The surface this binder covered was a mostly hydrophobic, helical face of a signal transduction histidine kinase dimerisation/phosphoacceptor domain-containing protein from a Verrucomicrobiota bacterium. All structures and outcomes here were computed, and none was checked by experiment.

Target sequence: MMEELKASGSPVWRFVLERAVHEFNNRVGGILSVSEAHLSRRIDNRELRESLHLIRDGAQAASEFVVTIAELLTAEEGEPEMTRLSDLRGNLLPKLRLFLPSRIQISAPPCSGDAVIRVNANQLLFNLLTLLEHELSEEPPPSFLFELVLKVEGPIGWLIYHSTGGNAGAAQAGFCETVFSRMRPSLSGLDIQEKPSELEVAMGFPVVKDRVGSKARKTQDC

Starting minibinder, 66 residues: SSLAEIAFLLYQALKLLLEIVESSGEEREKAIRRLEEVIRKLKESGNPQAIKDAELLRKILDYFKQ

Backbone model:
């Protein structure tokens, strides 16, 4: 009964739900403030419209948390799907933003080229959140930064996570391999480089051949 | 149900999910019952998006109840 939740409720689920609650706390405060202003004084049409937008944005954000949590719950049940790197980047970044504190900047340059790979995108998101939970656990340094680079090099589409100032420093041998173990069958390579103040995880996905296999015209952005 | 009520219900649902993950025994069972009530209210709201969210929350709750 509760034993399954304890086994599956490991740090990443607490991290995801705590972030959802914390992000929404500020939105609830805004909604309450708007409600109190409306009841205690007259507001003009501009203030009313702004208040309605705030309420709508809060409800939409809460719905996005629910949707994304449901997707993460079923991540391991999915199969890798043909996915363009540009679409992967465009879907991944908003979901990462959803669960990260606002002080954490997400650097993710446009793709340098585009290709189709096979990836379980929900599993990838879950693995990245697991890694980020570890790097941000306890007392993360105020200088934590991370970057996601998606690029094509010949027959390989790369997704590269790079961070500085995180908690996943020198002593965590095997952790990143474990985090990405379910993704391993989809990868042609997994390269992990750990330094005292840096972590790099490079995931190489074989490019799926298609009718646009001619990459001489690399004009697409991600 | 107003859009503000729906937003508050969704917030309560997220808080209750966190309580379910973090608690055990009687406190967990109480949080589960409260979340079921929130799900029912969302379904009764008449708002199409809130109804879809309630259905997703039911799936999430069933996962954590096991």
């Amino acid at each position: 009964m509760m034993e399954e939740l304890k086994a599956s409720g490991s740090p990443v689920w607490r991290f995801v739900l705590e972030r959802a609650v914390h992000e929404f706390n500020n939105r609830v405060g805004g909604i309450l403030s708007v409600s109190e202003a409306h009841l205690s004084r007259r507001i003009d049409n501009r203030e009313l419209r702004e208040s309605l937008h705030l309420i709508r944005d809060g409800a939409q954000a809460a719905s996005e948390f629910v949707v994304t949590i449901a997707e993460l719950l079923t991540a391991e049940e999915g199969e890798p799907e043909m996915t363009r790197l540009s679409d992967l980047r465009g879907n991944l970044l908003p979901k990462l933003r959803l669960f990260l504190p606002s002080r954490i900047q997400i650097s993710a340059p446009p793709c340098s080229g585009d290709a189709v790979i096979r990836v379980n995108a929900n599993q990838l998101l879950f693995n990245l959140l697991t890694l980020l939970e570890h790097e941000l656990s306890e007392e993360p340094p105020p200088s934590f930064l991370f970057e996601l680079v998606l690029k094509v090099e010949g027959p390989i589409g790369w997704l590269i996570y790079h961070s500085t100032g995180g908690n996943a420093g020198a002593a965590q041998a095997g952790f990143c391999e474990t985090v990405f173990s379910r993704m391993r069958p989809s990868l042609s390579g997994l390269d992990i480089q750990e330094k005292p103040s840096e972590l790099e995880v490079a995931m190489g996905f074989p490019v799926v051949k298609d009718r646009v296999g001619s990459k001489a015209r690399k004009t697409q952005d991600c | 149900s107003s859009l503000a009520e729906i937003a508050f219900l969704l917030y309560q649902a997220l808080k209750l999910l966190l309580e379910i993950v973090e608690s055990s025994g009687e406190e967990r069972e109480k949080a589960i019952r409260r979340l079921e009530e929130v799900i029912r209210k969302l379904k009764e709201s008449g708002n199409p998006q809130a109804i879809k969210d309630a259905e997703l929350l039911r799936k999430i709750l069933d996962y954590f109840k096991q």

Binder helix 1 lay across target residues Arg14 to Val28 and Ile55 to Phe65, while helix 3 followed target Ser63 to Leu73. Each variant was made from the working design, meaning the best binder up to that point.

Val21Ser+Ile60Trp changed a helix 1 valine resting on target Leu17 and a helix 3 isoleucine against target Ile69, Ala70 and Leu73. Predicted binding worsened, and no reliable pose emerged. Lost hydrophobic contact or crowding by tryptophan could have been responsible.

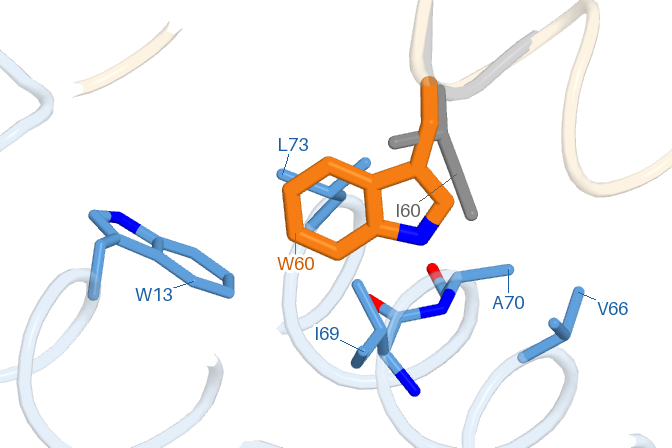
Ile60Trp overlaid on the earlier pose, with the old side chain gray, the new one orange, and target residues including Ile69, Ala70 and Leu73 blue. The close-ups each come from a single predicted structure, whose polar contacts are dashed; the discussion ignores those that don't recur across predictions.

In Tyr11Phe+Leu57Lys, the helix 1 tyrosine had touched target Phe24, Asn25 and Val28, hydrogen bonding to the asparagine, and the helix 3 leucine had touched target Val66. Against the working design, this variant lost on predicted affinity. Its placement was uncertain, but removing the hydroxyl and putting charge beside a valine were both plausible costs.

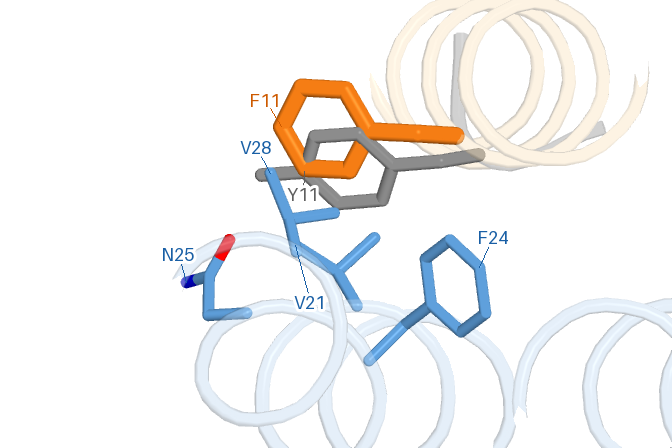
Tyr11Phe overlaid on the earlier pose, near target Phe24, Asn25 and Val28.

Lys65Phe replaced a helix 3 residue with no consistent target contact. For binding, it was predicted to be detrimental. The pose was unresolved, and the contacts offered no explanation.

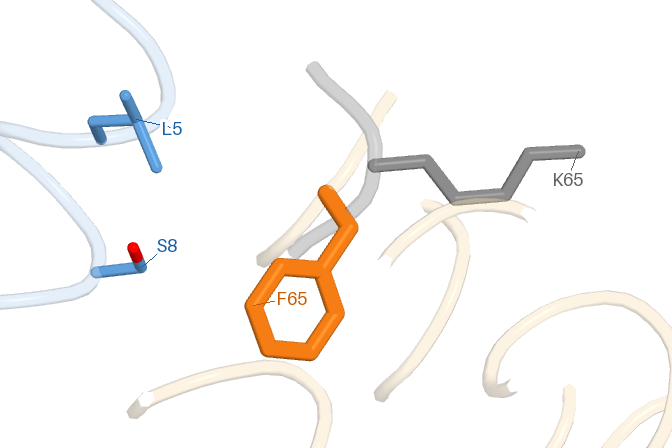
Lys65Phe with target Leu5 and Ser8.

Ala4Ile+Glu29Lys enlarged a helix 1 alanine touching target Ile55 and reversed a helix 2 charge outside the interface. Predicted binding held about level, though without a dependable pose, and neither substitution was kept.

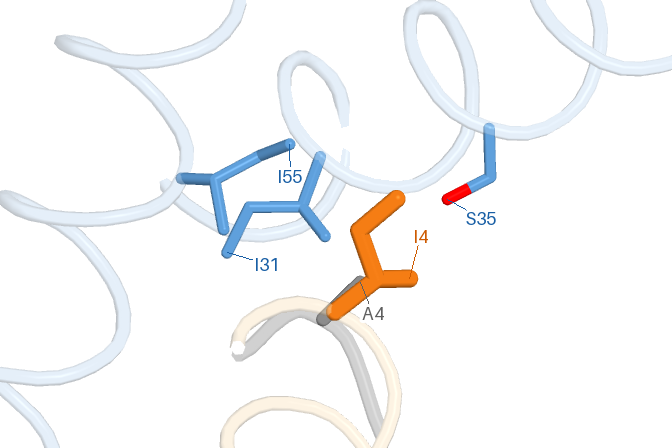
Ala4Ile with target Ile31, Ser35 and Ile55.

Leu18Phe altered a helix 1 leucine lying against target Leu17, Glu18 and Val21. The variant lost on computed affinity and could not be placed confidently. Perhaps the rigid ring fitted this spot less well than leucine.

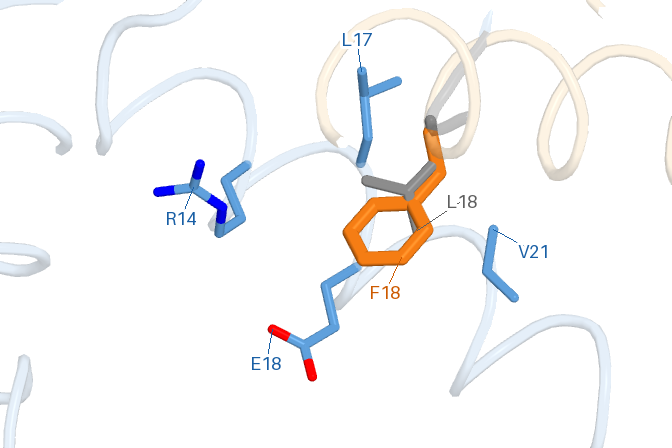
Leu18Phe with target Leu17, Glu18 and Val21.

Tyr11Asp+Leu18Ile+Gln49Lys+Leu56Val changed the same helix 1 tyrosine and leucine, along with helix 3 residues that had hydrogen bonded to target Ser63 (the glutamine) and covered target Val66, Val67 and Ala70 (the leucine). The set was modelled as detrimental to binding. No clear pose formed; shorter side chains may have left hydrophobic surface uncovered, but no single substitution could be blamed.

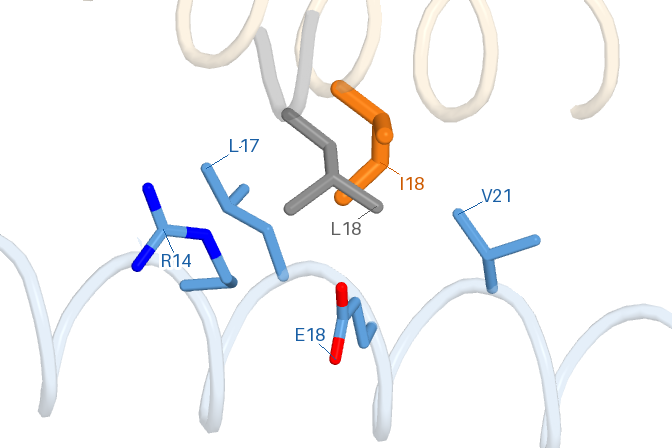
Leu18Ile with target Leu17, Glu18 and Val21.

Tyr11Gln+Arg28Ile+Tyr63Phe+Lys65Phe replaced the tyrosine bonded to target Asn25, a helix 3 tyrosine on target Leu73, and two residues without steady contacts. Predicted binding worsened, with no trustworthy pose. Lys65Phe had already hurt alone, so the tyrosine changes were not necessarily at fault.

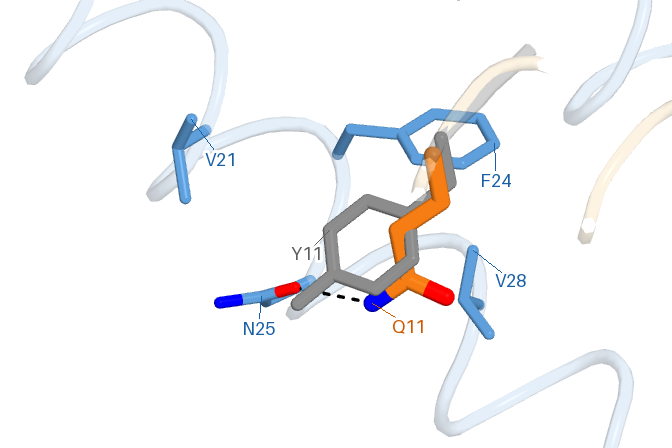
Tyr11Gln with target Phe24, Asn25 and Val28.

Ile60Lys exchanged the isoleucine facing target Ile69, Ala70 and Leu73. This variant fell behind the working design in predicted affinity. Its geometry was uncertain, but that nonpolar patch probably offered nothing to compensate for burying a charge.

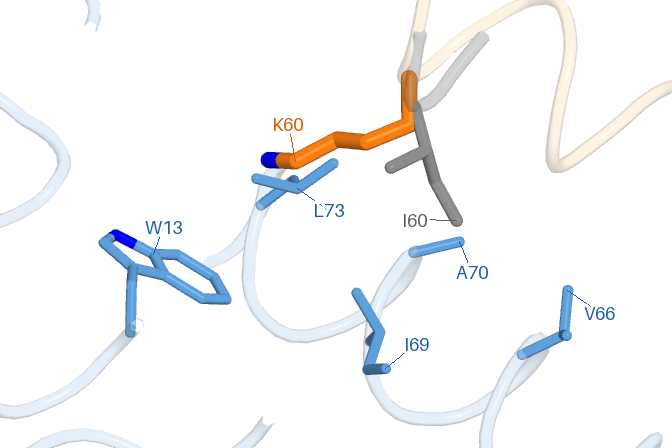
Ile60Lys overlaid on the earlier pose, near target Ile69, Ala70 and Leu73.

Tyr11His changed only the ring beside target Phe24, Asn25 and Val28. For binding, it was predicted to be roughly neutral, and it was not carried forward. Histidine still touched target Phe24 and hydrogen bonded to target Asn25, although it no longer reached target Val28, and binder Leu3 lost target Ile55. A smaller ring able to hydrogen bond apparently sufficed.

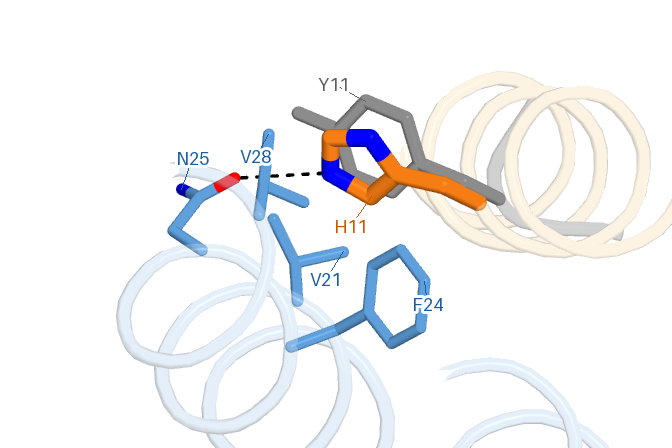
Tyr11His with target Phe24, Asn25 and Val28.

In Leu3Trp+Arg28Met+Phe64Tyr+Lys65Tyr, the helix 1 leucine had sat against target Ile55, Arg56 and Ala59, the helix 3 phenylalanine had grazed target Leu73, and the others had no stable partners. Modelled binding worsened. With no reliable pose, the cause remained unclear.

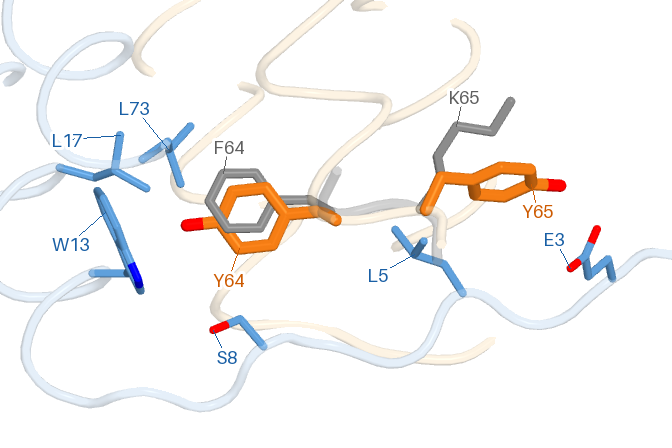
Phe64Tyr and Lys65Tyr with target Ser8, Trp13 and Leu73.

Leu14Phe enlarged a residue in the middle of helix 1 that touched target Ala20 and Phe65. The variant won on predicted affinity and became the working design. The ring kept both partners and added target Phe24, Ala62 and Val66, suggesting that it filled spare room between the target helices. Elsewhere, binder Val21 reached target Arg14 and binder Tyr63 reached target Trp13, while binder Gln49 lost its hydrogen bond to target Ser63.

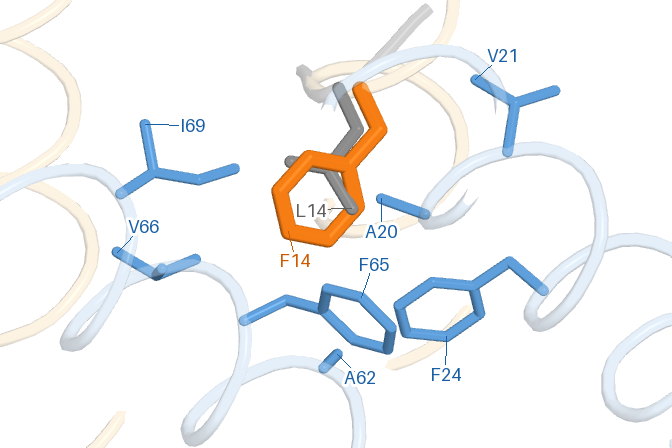
Leu14Phe with target Ala20, Phe24, Ala62, Phe65 and Val66.

Phe14Leu+Leu57Val restored leucine in that pocket and shortened a helix 3 contact with target Val66. The pair was predicted to be detrimental to binding and gave no settled pose. Giving up the ring probably contributed, leaving valine's own effect unknown.

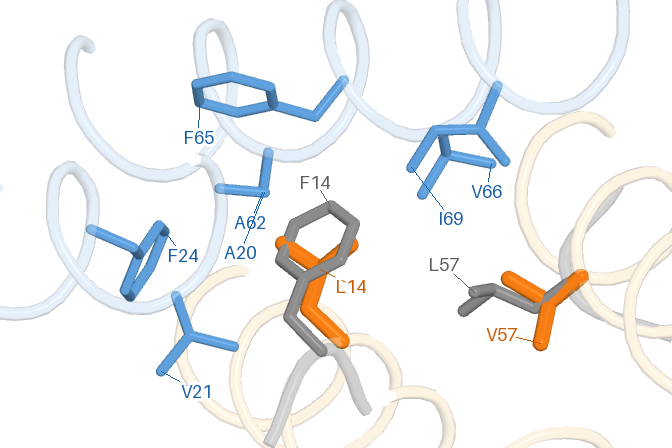
Phe14Leu and Leu57Val with target Phe24, Phe65 and Val66.

Leu18Asp put an acid in place of the leucine then touching target Leu17 and Glu18. Predicted binding worsened sharply. No convincing pose was found, but aspartate would be expected both to sacrifice hydrophobic contact and to repel the target glutamate.

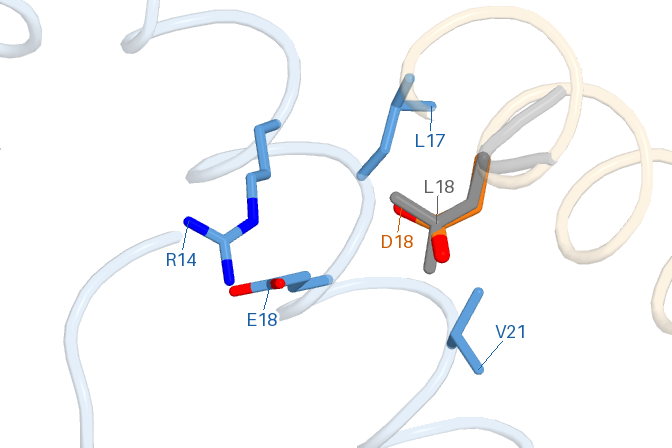
Leu18Asp overlaid on the earlier pose, near target Leu17 and Glu18.

Val21Ala+Leu56Phe trimmed the valine against target Arg14 and enlarged the leucine over target Val66, Val67 and Ala70. Against the working design, it lost heavily on computed affinity. The pose was uncertain; a gap at one site, crowding at the other, or both could have explained the drop.

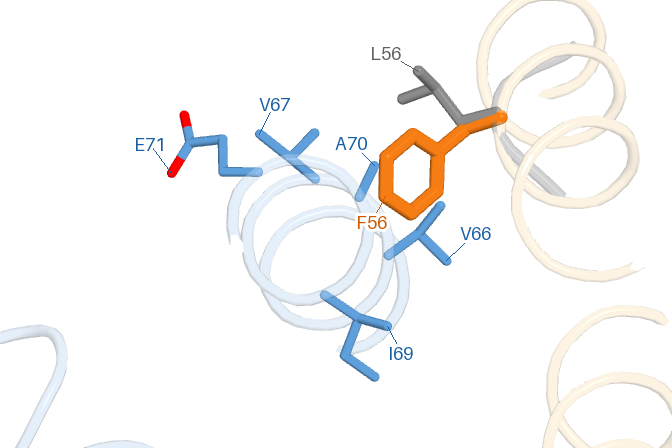
Leu56Phe overlaid on the earlier pose, near target Val66, Val67 and Ala70.

Leu3Glu+Ala7Leu+Gln49Arg+Lys59Glu involved both contact helices. In helix 1, the leucine had contacted target Ile55, Arg56 and Ala59, while the alanine only brushed target Phe24, Ile31 and Ala59. In helix 3, the glutamine had rested on target Ser63 and the lysine had skimmed target Leu73. For binding, the combination was predicted to be beneficial, and all four were kept.

Binder Leu7 now packed against target Phe24, Gly58 and Ala59, and binder Arg49 hydrogen bonded to target Ser63. Both new glutamates made only glancing contact, and binder Phe8 lost a contact with target Leu32. The added packing and hydrogen bond may have outweighed the losses, though neither was tested separately.

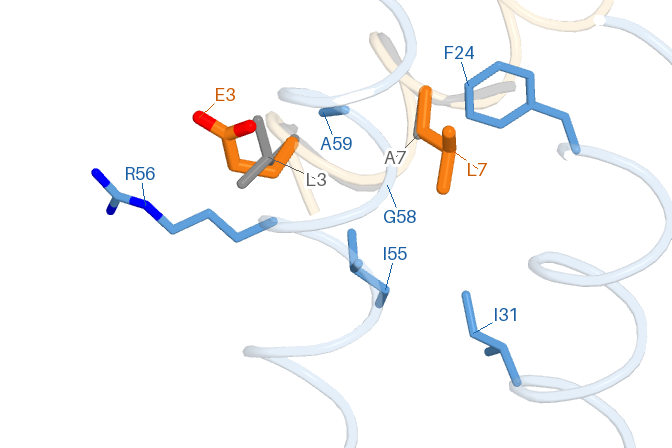
Ala7Leu and Leu3Glu with target Phe24, Ile55, Gly58 and Ala59.

Ile60Lys+Tyr63Ala+Phe64Leu+Gln66Phe remodelled the binder's C-terminal end. The isoleucine had covered target Ile69, Ala70 and Leu73, and both rings by then touched target Ser8, Trp13 and Leu73. The tyrosine also hydrogen bonded to the backbone of target Ser8, and the glutamine made a backbone hydrogen bond with target Lys6. Predicted binding worsened greatly, leaving no dependable pose. Ile60Lys had been unfavorable alone, and stripping the rings probably compounded it.

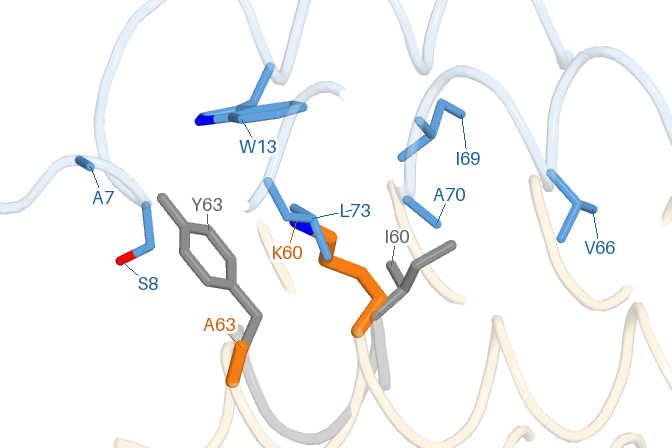
Ile60Lys and Tyr63Ala overlaid on the earlier pose, near target Ser8, Trp13, Ile69 and Leu73.

Leu10Tyr+Ser24Glu changed a helix 1 leucine on target Ala62 and a loop serine with no steady contact. The variant won on predicted affinity by a wide margin and was adopted. Tyrosine spanned target Ala62 and Val66, and binder Asp53 also gained target Val66, although binder Leu7 lost target Ala59. Binder Glu24 remained without a partner. Broader coverage by the ring seemed the likelier cause, but the two substitutions were never separated.

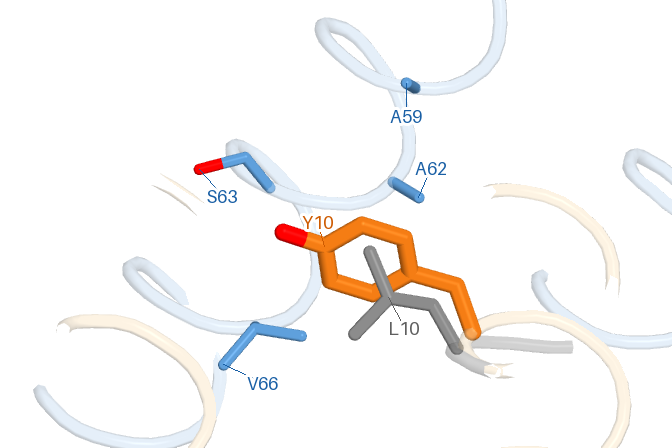
Leu10Tyr with target Ala59, Ala62, Ser63 and Val66.

That variant was the best overall, with a confidently modelled interface and far better predicted binding than the start. It carried Leu3Glu+Ala7Leu+Leu10Tyr+Leu14Phe+Ser24Glu+Gln49Arg+Lys59Glu.

Final sequence: SSEAEILFLYYQAFKLLLEIVESEGEEREKAIRRLEEVIRKLKESGNPRAIKDAELLREILDYFKQ

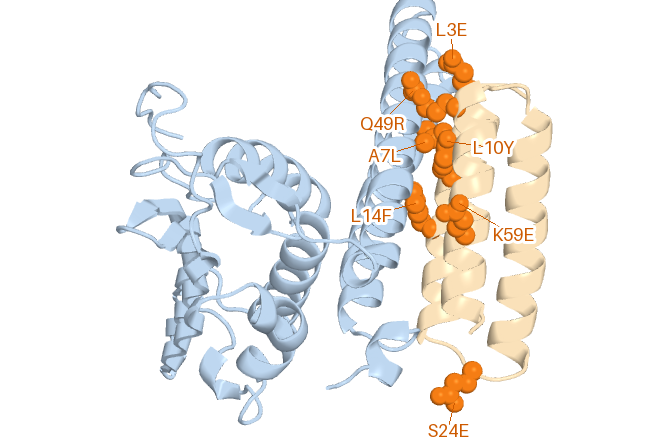
The final complex, with the target pale blue, the binder pale orange, and side chains that differ from the start as orange spheres.

The predictions favored a binder whose helix 1 filled the patch around target Phe24, Ala62 and Val66 with large side chains. Phenylalanine at binder position 14 had the cleanest support, while leucine at 7 and tyrosine at 10 arrived within favorable combinations. Position 11 suited a ring able to hydrogen bond to target Asn25, either tyrosine or histidine, and position 18 suited leucine. On helix 3, the favored design retained aliphatic residues at 56, 57 and 60, aromatics at 63 and 64 beside target Trp13, and polar residues at 49 and 53, which in the final model hydrogen bonded to target Gln60 and Ser63, respectively. The clearest things to avoid in the binder, each predicted to weaken binding on its own, were aspartate or phenylalanine at 18, lysine at 60 and phenylalanine at 65.